Shaping a minibinder against a FecR domain protein

The target is a FecR domain-containing protein from Betaproteobacteria.

Target sequence: MKTIRTILATLACLIAGSAFANGTIIQLSGTLSVKRADGSTRILSMKSEVIPGDTLETQKDSYAQIKFKDGATITLKPSTQFTVAAYTFVEARPQEDNAVFSLLKGGIRAVSGLISKRGDQDAYKMNTTTATIGIRGTIFDVDDCKTGRCKKEGGEDDSQEPGVYVSVRDGEVLVANGAGSLSLSAGQFGFIAAANLMPKLLPGDPGLGSIPQASLVETVTSGGKNRGVCD

The site has two parts. One comprises strand residues T31, S33 and S40 to I43, with loop residues G30, Q59 and D61 nearby. The other runs from S215 into a helical stretch bearing L216, V217 and T221.

The starting binder is an 87-residue helical protein: DREHEEELARIFRELIEQIDDDEMEEDFEQFKEQHRQRAKVYLKLMLEAKKSGNGENFQELLEEFRFFQQEYEEIVREVREFRRRRR

In silico complex, binder last:
């Protein structure tokens, strides 16, 4: 009797502590908070664990990078709300791979890991307010721009049309919503104004990388091949 | 081990002494601003926990906030001592 109760108590602690430790904060600048699935909130730090059901929020001037067990990373840009709705990775069981994320506000950079590269092609989904993004071994940015918030480098007068912007650096994504779908390859850019409007291929880089100090250089080069070809 | 601790302490002192006073002042002001911003988030989350009736979460946030304040005050004290010694 005493041994059975000790085992049950230990198992409950182990399940609560270890079964949900599938992501880890590996870089952090500023303030990162979390709302857990049970509604409780905390402020996270380096090496803090991220578990399914978590909604993460970066403050202004804040960045956070999450590394997942499959090698994937998600970088949260300033003023971002991001949910880990589901995550399952067991190295020996590729058929159980499942990664479901939601970008509620702000922007992210995603680098895929093994989940998008093995087993079920539909195992990785990035939800946004206007579309769902499926991937095939990719590096991509997603920015949800509310009115006047995703400005081009170059000043306040360069406001962008409100909506979700997708930039593919490597690999391929499929952007789908109620109106249709759009496939984007490396070097291409997509825009989705609303969940009931067709995803659109943009002619070039919209210039919407948030402005971490390091990323100012990136906006110069990213649309070169696709921009100049209008003939 | 105490010898390793003393070596680390010496290394840290040497690194700190190499920092330009103007650069340290800018970093310290940014540190204080970052503290203010995070303190506002703690207060927001504590208010939300109280409104939702989650007393356990409120107490967890309060304890974390108190440790956060203690660490801040210690760092501020250490910086002021360091600057006083260099004069």
């Amino acid at each position: 009797m005493k041994t059975i109760r000790t085992i049950l108590a230990t198992l409950a602690c182990l399940i609560a502590g270890s079964a949900f430790a599938n992501g880890t904060i590996i870089q952090l600048s500023g303030t990162l908070s979390v709302k857990r699935a049970d509604g409780s909130t905390r402020i996270l730090s380096m090496k803090s664990e991220v578990i399914p059901g978590d909604t993460l929020e970066t403050q202004k001037d804040s960045y956070a990078q999450i590394k997942f067990k499959d090698g994937a990373t998600i970088t949260l840009k300033p003023s971002t709300q991001f949910t880990v709705a589901a995550y399952t990775f067991v190295e020996a069981r590729p058929q159980e791979d499942n990664a479901v994320f939601s970008l509620l506000k702000g922007g992210i950079r995603a680098v895929s890991g093994l989940i998008s590269k093995r087993g079920d092609q539909d195992a990785y989904k990035m939800n946004t307010t206007t579309a769902t993004i499926g991937i095939r071994g990719t590096i991509f940015d997603v920015d949800d721009c509310k009115t006047g918030r995703c400005k081009k480098e170059g000043g306040e007068d360069d406001s962008q049309e409100p909506g979700v912007y997708v930039s593919v650096r490597d690999g391929e994504v499929l952007v789908a919503n109620g109106a249709g779908s759009l496939s984007l390859s490396a070097g291409q850019f997509g825009f989705i104004a609303a969940a009931n409007l067709m995803p659109k291929l943009l002619p070039g880089d919209p210039g919407l990388g948030s402005i971490p100090q390091a990323s100012l250089v990136e906006t110069v080069t990213s649309g070169g091949k696709n921009r100049g070809v209008c003939d | 081990d105490r010898e390793h601790e003393e070596e680390l302490a010496r290394i840290f002192r040497e690194l700190i002494e190499q920092i330009d006073d103007d650069e340290m002042e800018e970093d310290f002001e940014q540190f204080k601003e970052q503290h203010r911003q995070r303190a506002k988030v703690y207060l927001k989350l504590m208010l939300e926990a109280k409104k939702s009736g989650n007393g356990e979460n409120f107490q967890e946030l309060l304890e974390e906030f108190r440790f956060f304040q203690q660490e801040y005050e210690e760092i501020v004290r250490e910086v002021r001592e360091f600057r006083r010694r260099r004069r």

From binder helix 2, R38 hydrogen-bonds to target G30 and T31, while V41, Y42 and L45 lie over the strands. From helix 3, N57 hydrogen-bonds to target T41, and E64 forms a salt bridge with target R42. All mutations are in the binder, and each mutant is compared with the baseline, the best design up to that point. Every structure and outcome here comes from a computational model, and is plausible but untested by experiment.

The first mutant combines Q34F and Q37N in helix 2, and predicted binding is stronger. Q34 has no lasting contact, whereas F34 rests against target G30 and T221, bridging the two parts of the site as the binder shifts. Position 37 only grazes target K60 either way. The likely gain is a ring covering the surface that glycine leaves open, though the mutations are not tested singly. Both enter the baseline.

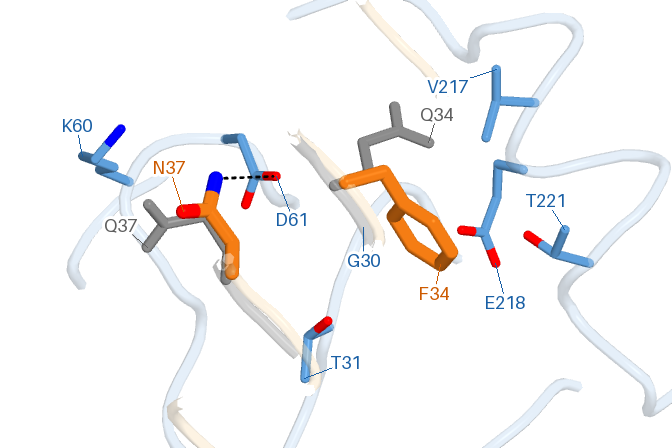
Q34F and Q37N near target G30, K60 and T221, with the old binder overlaid on the new pose, old side chains gray, new ones orange and target residues blue. These views use one predicted model apiece and draw its polar contacts as dashes; a bond that most other predictions lack is treated as absent in the text.

With D27Q, F31V and R38Y, the design is a much poorer predicted binder. Q27 settles against target L216, but V31 loses the hold F31 has on target V217 and T221. Y38 merely brushes target T31, giving up the arginine's hydrogen bonds and its salt bridge to target E218. The binder shifts, and either loss could explain the result.

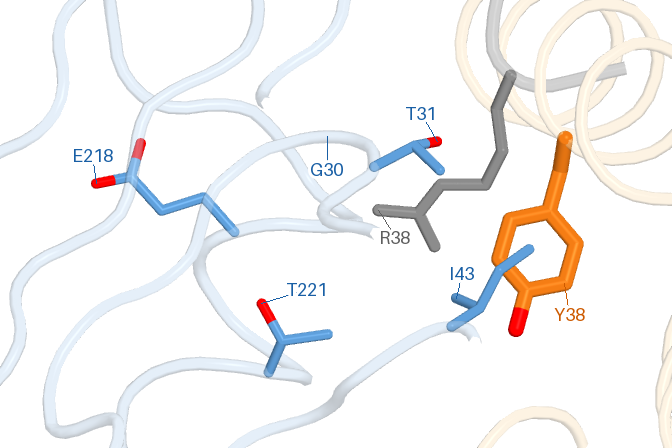
R38Y beside target G30, T31, I43 and E218.

The F31I, L45F, E64F mutant underperforms badly in silico, and the model cannot place it reliably. In the baseline, binder F31 meets target V217 and T221, L45 meets T41 and R42, and E64 pairs with R42. Phenylalanine at 64 cannot replace that charge, and a ring at 45 may crowd the strand, but the causes cannot be separated.

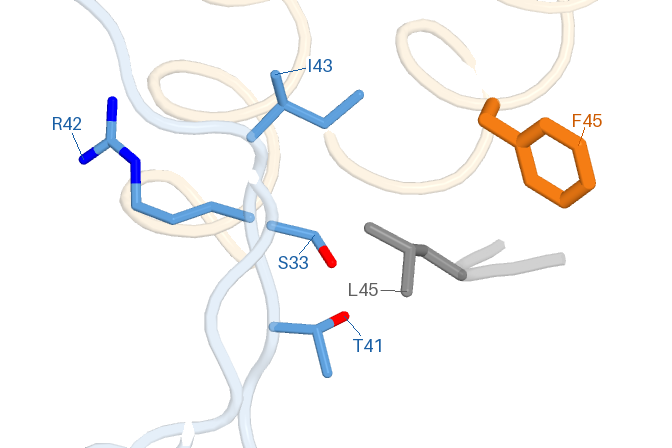
L45F near target T41, R42 and I43, with the mutant overlaid on the baseline pose.

Next come D27E, E64D and F67D, which the calculation favors. D27 only skims target L216 and V217; the longer E27 leans on L216 and hydrogen-bonds to its backbone. The binder shifts, and its L15 also reaches L216. D64 keeps the salt bridge to target R42, and position 67 has no lasting contact before or after. A firmer hold on the helical stretch is a reasonable explanation, though no mutation is isolated. All three join the baseline.

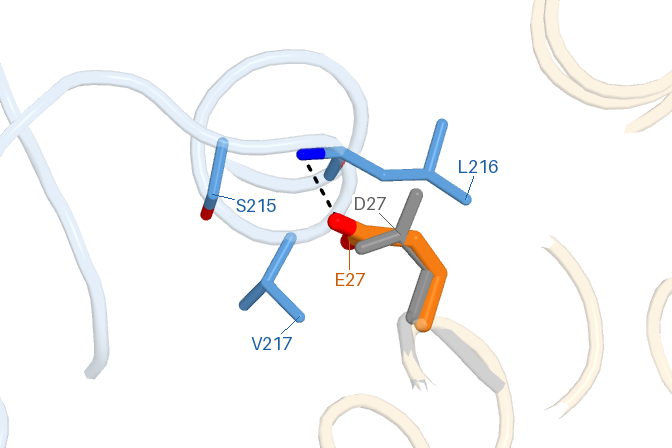
D27E beside target S215, L216 and V217, with the old binder overlaid on the new pose.

Predicted binding is far weaker with E27F, N57E and F68N, and no dependable placement emerges. F27 has no polar group for the backbone of target L216. E57 replaces an amide, which can both donate and accept hydrogen bonds at target T41, with a longer, charged group that only accepts. Binder F68 has no lasting target contact to lose.

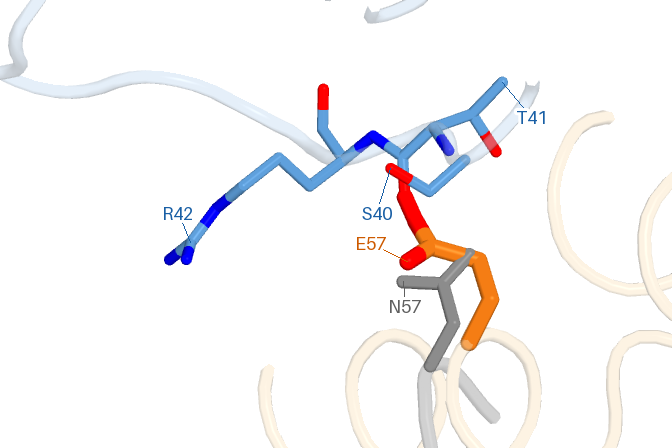
N57E near target S40, T41 and R42.

Y42V, L61T and F68D give a design that is inferior by the score. V42 still meets target I43, T61 grazes the strand much as L61 does, and position 68 stays off the target. Elsewhere, binder L45 gains contact with target R42 and I43, but R38 loses its hydrogen bond to G30 and its packing against T31 and I43. Perhaps the larger side chains help support that arginine.

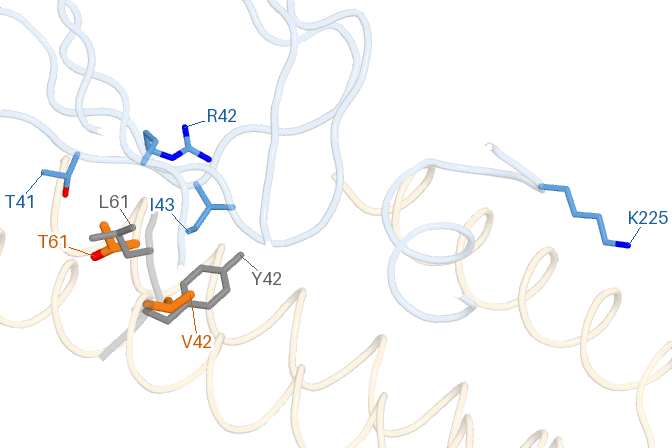
Y42V and L61T with target T41, R42, I43 and K225.

The calculation strongly disfavors I11L, V41H and D64V, finding no trustworthy arrangement. Binder I11 is peripheral, but V41 nestles among target T31, I43 and Q59, where a bulkier, polar histidine may fit poorly. V64 also removes the acid facing target R42.

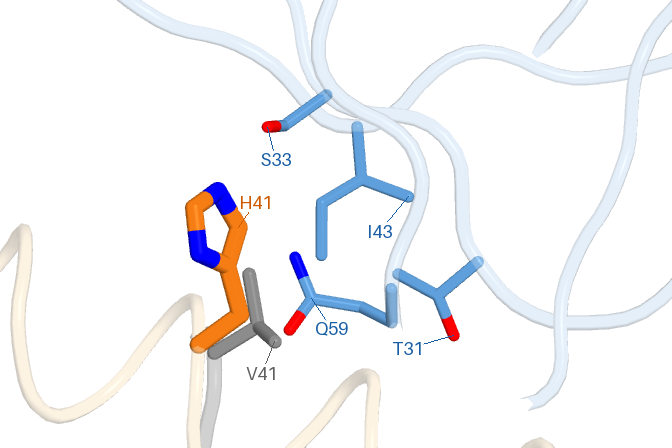
V41H among target T31, I43 and Q59, with the mutant overlaid on the baseline pose.

N37Q with E71K leaves predicted binding essentially unchanged. The restored glutamine rests against target Q59, where asparagine grazes D61, and position 71 has no lasting contact. This hints that F34 is the more useful half of the first mutant. The baseline stays.

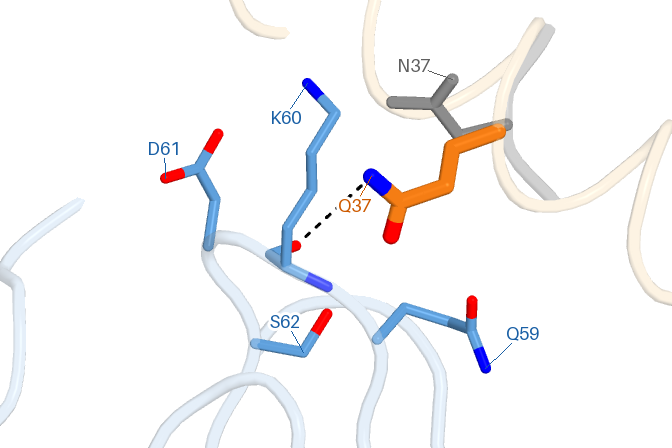
N37Q beside target Q59, K60 and D61.

The I19L, D22E, E71K mutant also scores level with the baseline and is not kept. None of these positions engages the target steadily. Binder N57 loses its hydrogen bond to the side chain of target T41, at no evident cost.

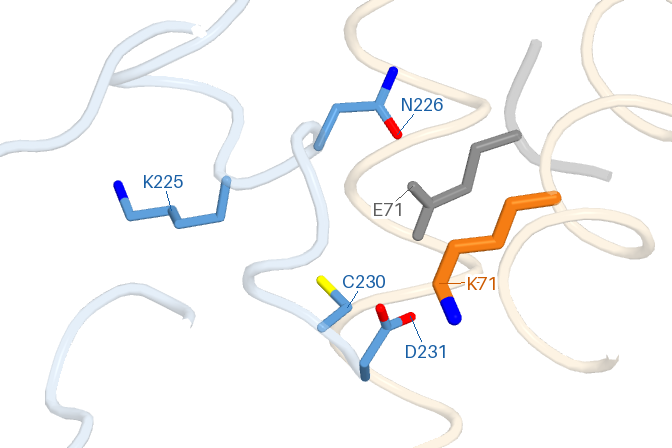
E71K with target K225, N226, C230 and D231.

Pairing A9V with N37Q makes no appreciable difference in silico. Position 9 stays off the target, and Q37 now only brushes target K60, so its contact with Q59 is not consistent.

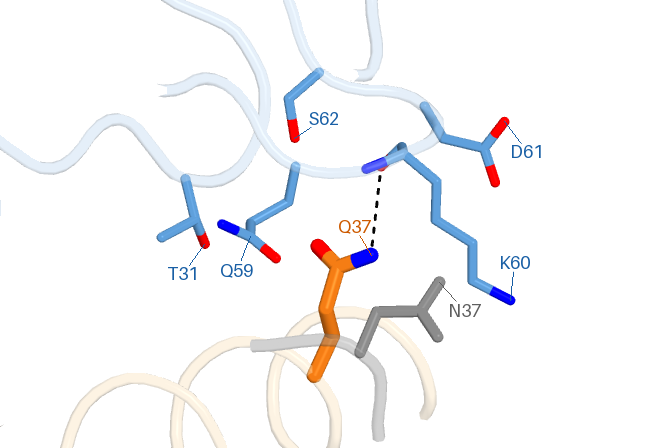
N37Q near target Q59, K60 and D61.

E5L and F12W, both in helix 1, yield a comparable predicted binder. Position 5 makes no lasting contact, while the larger ring at 12 moves from target L216 to V217. As the binder shifts, its E27 likewise trades packing on L216 for V217, F34 lets go of V217, and H4 reaches target K225. These exchanges apparently cancel, and neither mutation is kept.

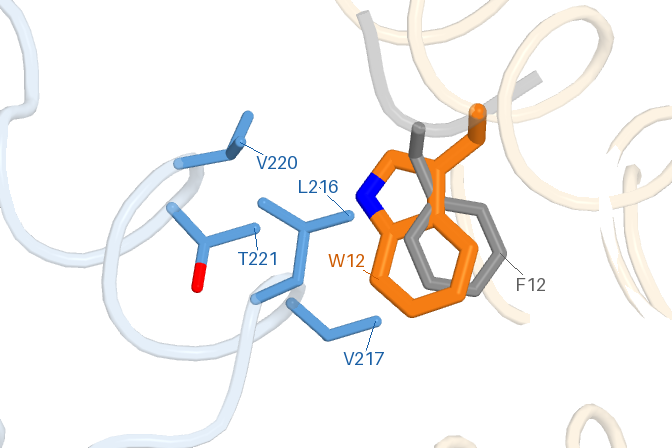
F12W near target L216, V217 and V220.

The calculation is indifferent to E5F, E27N and F31L. N27 preserves both contacts with target L216, suggesting that charge is unnecessary there. L31 only skims target V217 and V220, position 5 stays clear, and binder N57 again loses its bond to the T41 side chain. The baseline stands.

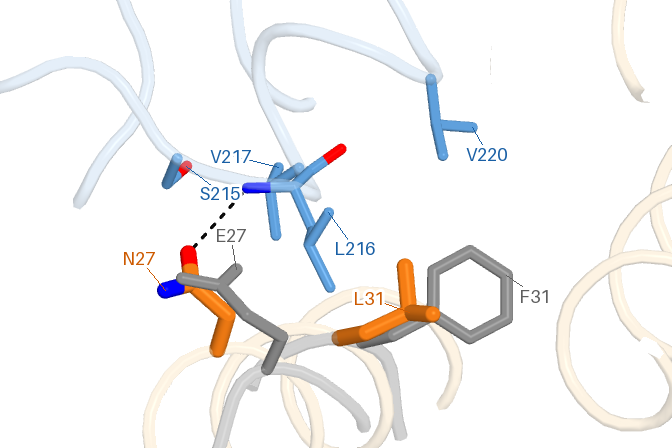
E27N and F31L beside target L216, V217 and V220.

For F12M with E27Q, predicted binding is about the same. The binder shifts, positions 12, 15 and 27 all stop packing against target L216, and the N57 bond to the T41 side chain lapses. Q27 keeps the hydrogen bond to the L216 backbone, which may matter more than the packing. Neither mutation is carried forward.

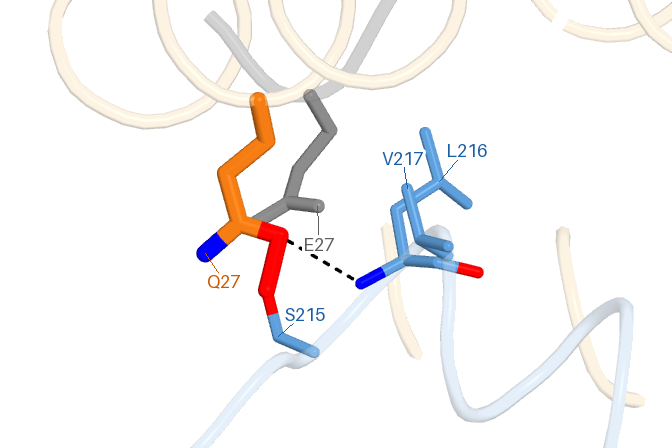
E27Q beside target S215, L216 and V217.

L15M, E27V and N57A make a far poorer predicted binder, which the model cannot position with confidence. M15 stays nonpolar where leucine meets target L216 and T219. V27 and A57, however, cannot hydrogen-bond through their side chains, so both parts of the site probably lose an anchor.

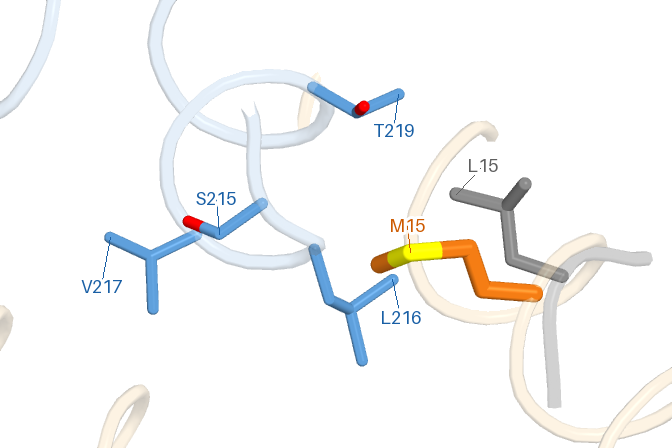
L15M near target L216, V217 and T219, with the mutant overlaid on the baseline pose.

The L15K, F34S, Y42H mutant underperforms in silico. K15 still lies against target L216, now with V220, and H42 still meets target I43. S34 gains a hydrogen bond to target E218 but gives up the ring's contacts with G30, V217 and T221. The binder shifts, and its R38 leaves target I43. Losing the ring is a plausible cause, though unproven.

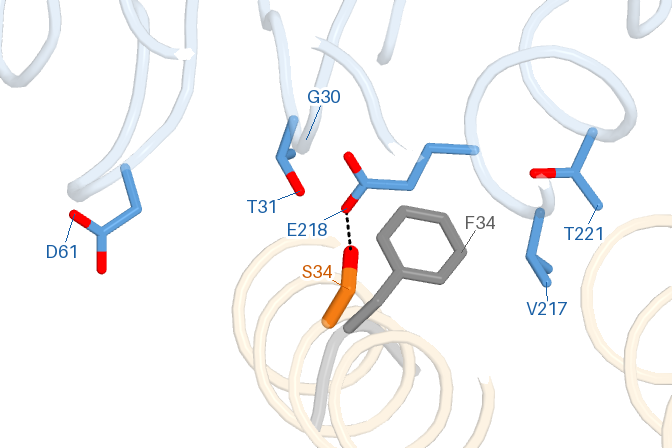
F34S among target G30, V217, E218 and T221.

The best design overall carries D27E, Q34F, Q37N, E64D and F67D. It is a better predicted binder than the start, with a confidently modelled interface.

Final sequence: DREHEEELARIFRELIEQIDDDEMEEEFEQFKEFHRNRAKVYLKLMLEAKKSGNGENFQELLEDFRDFQQEYEEIVREVREFRRRRR

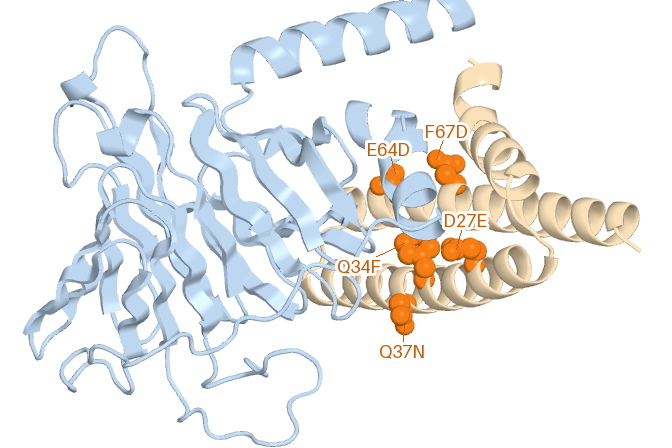
The final complex, with the target pale blue, the binder pale orange and side chains that differ from the start as orange spheres.

The predictions favor a binder that holds both parts of the site. Along the target strands, that means arginine at 38 for G30 and T31, asparagine at 57 for the T41 backbone, an acid at 64 for R42, and the packing of binder V41, Y42 and L45. Phenylalanine at 34 bridges to the helical stretch. There, position 27 needs a polar group that reaches the backbone of target L216, and glutamate, glutamine or asparagine serves. Binder F12, L15 and F31 supply nonpolar cover, with some latitude at 12 and leucine tolerated at 31.

The calculation disfavors mutants with nonpolar residues at 27 or 64, valine or isoleucine at 31, serine at 34, bulkier residues at 41 or 45, smaller ones at 42, or replacements for R38 or N57. Each warning comes from combined mutations, so the individual culprits remain inferences.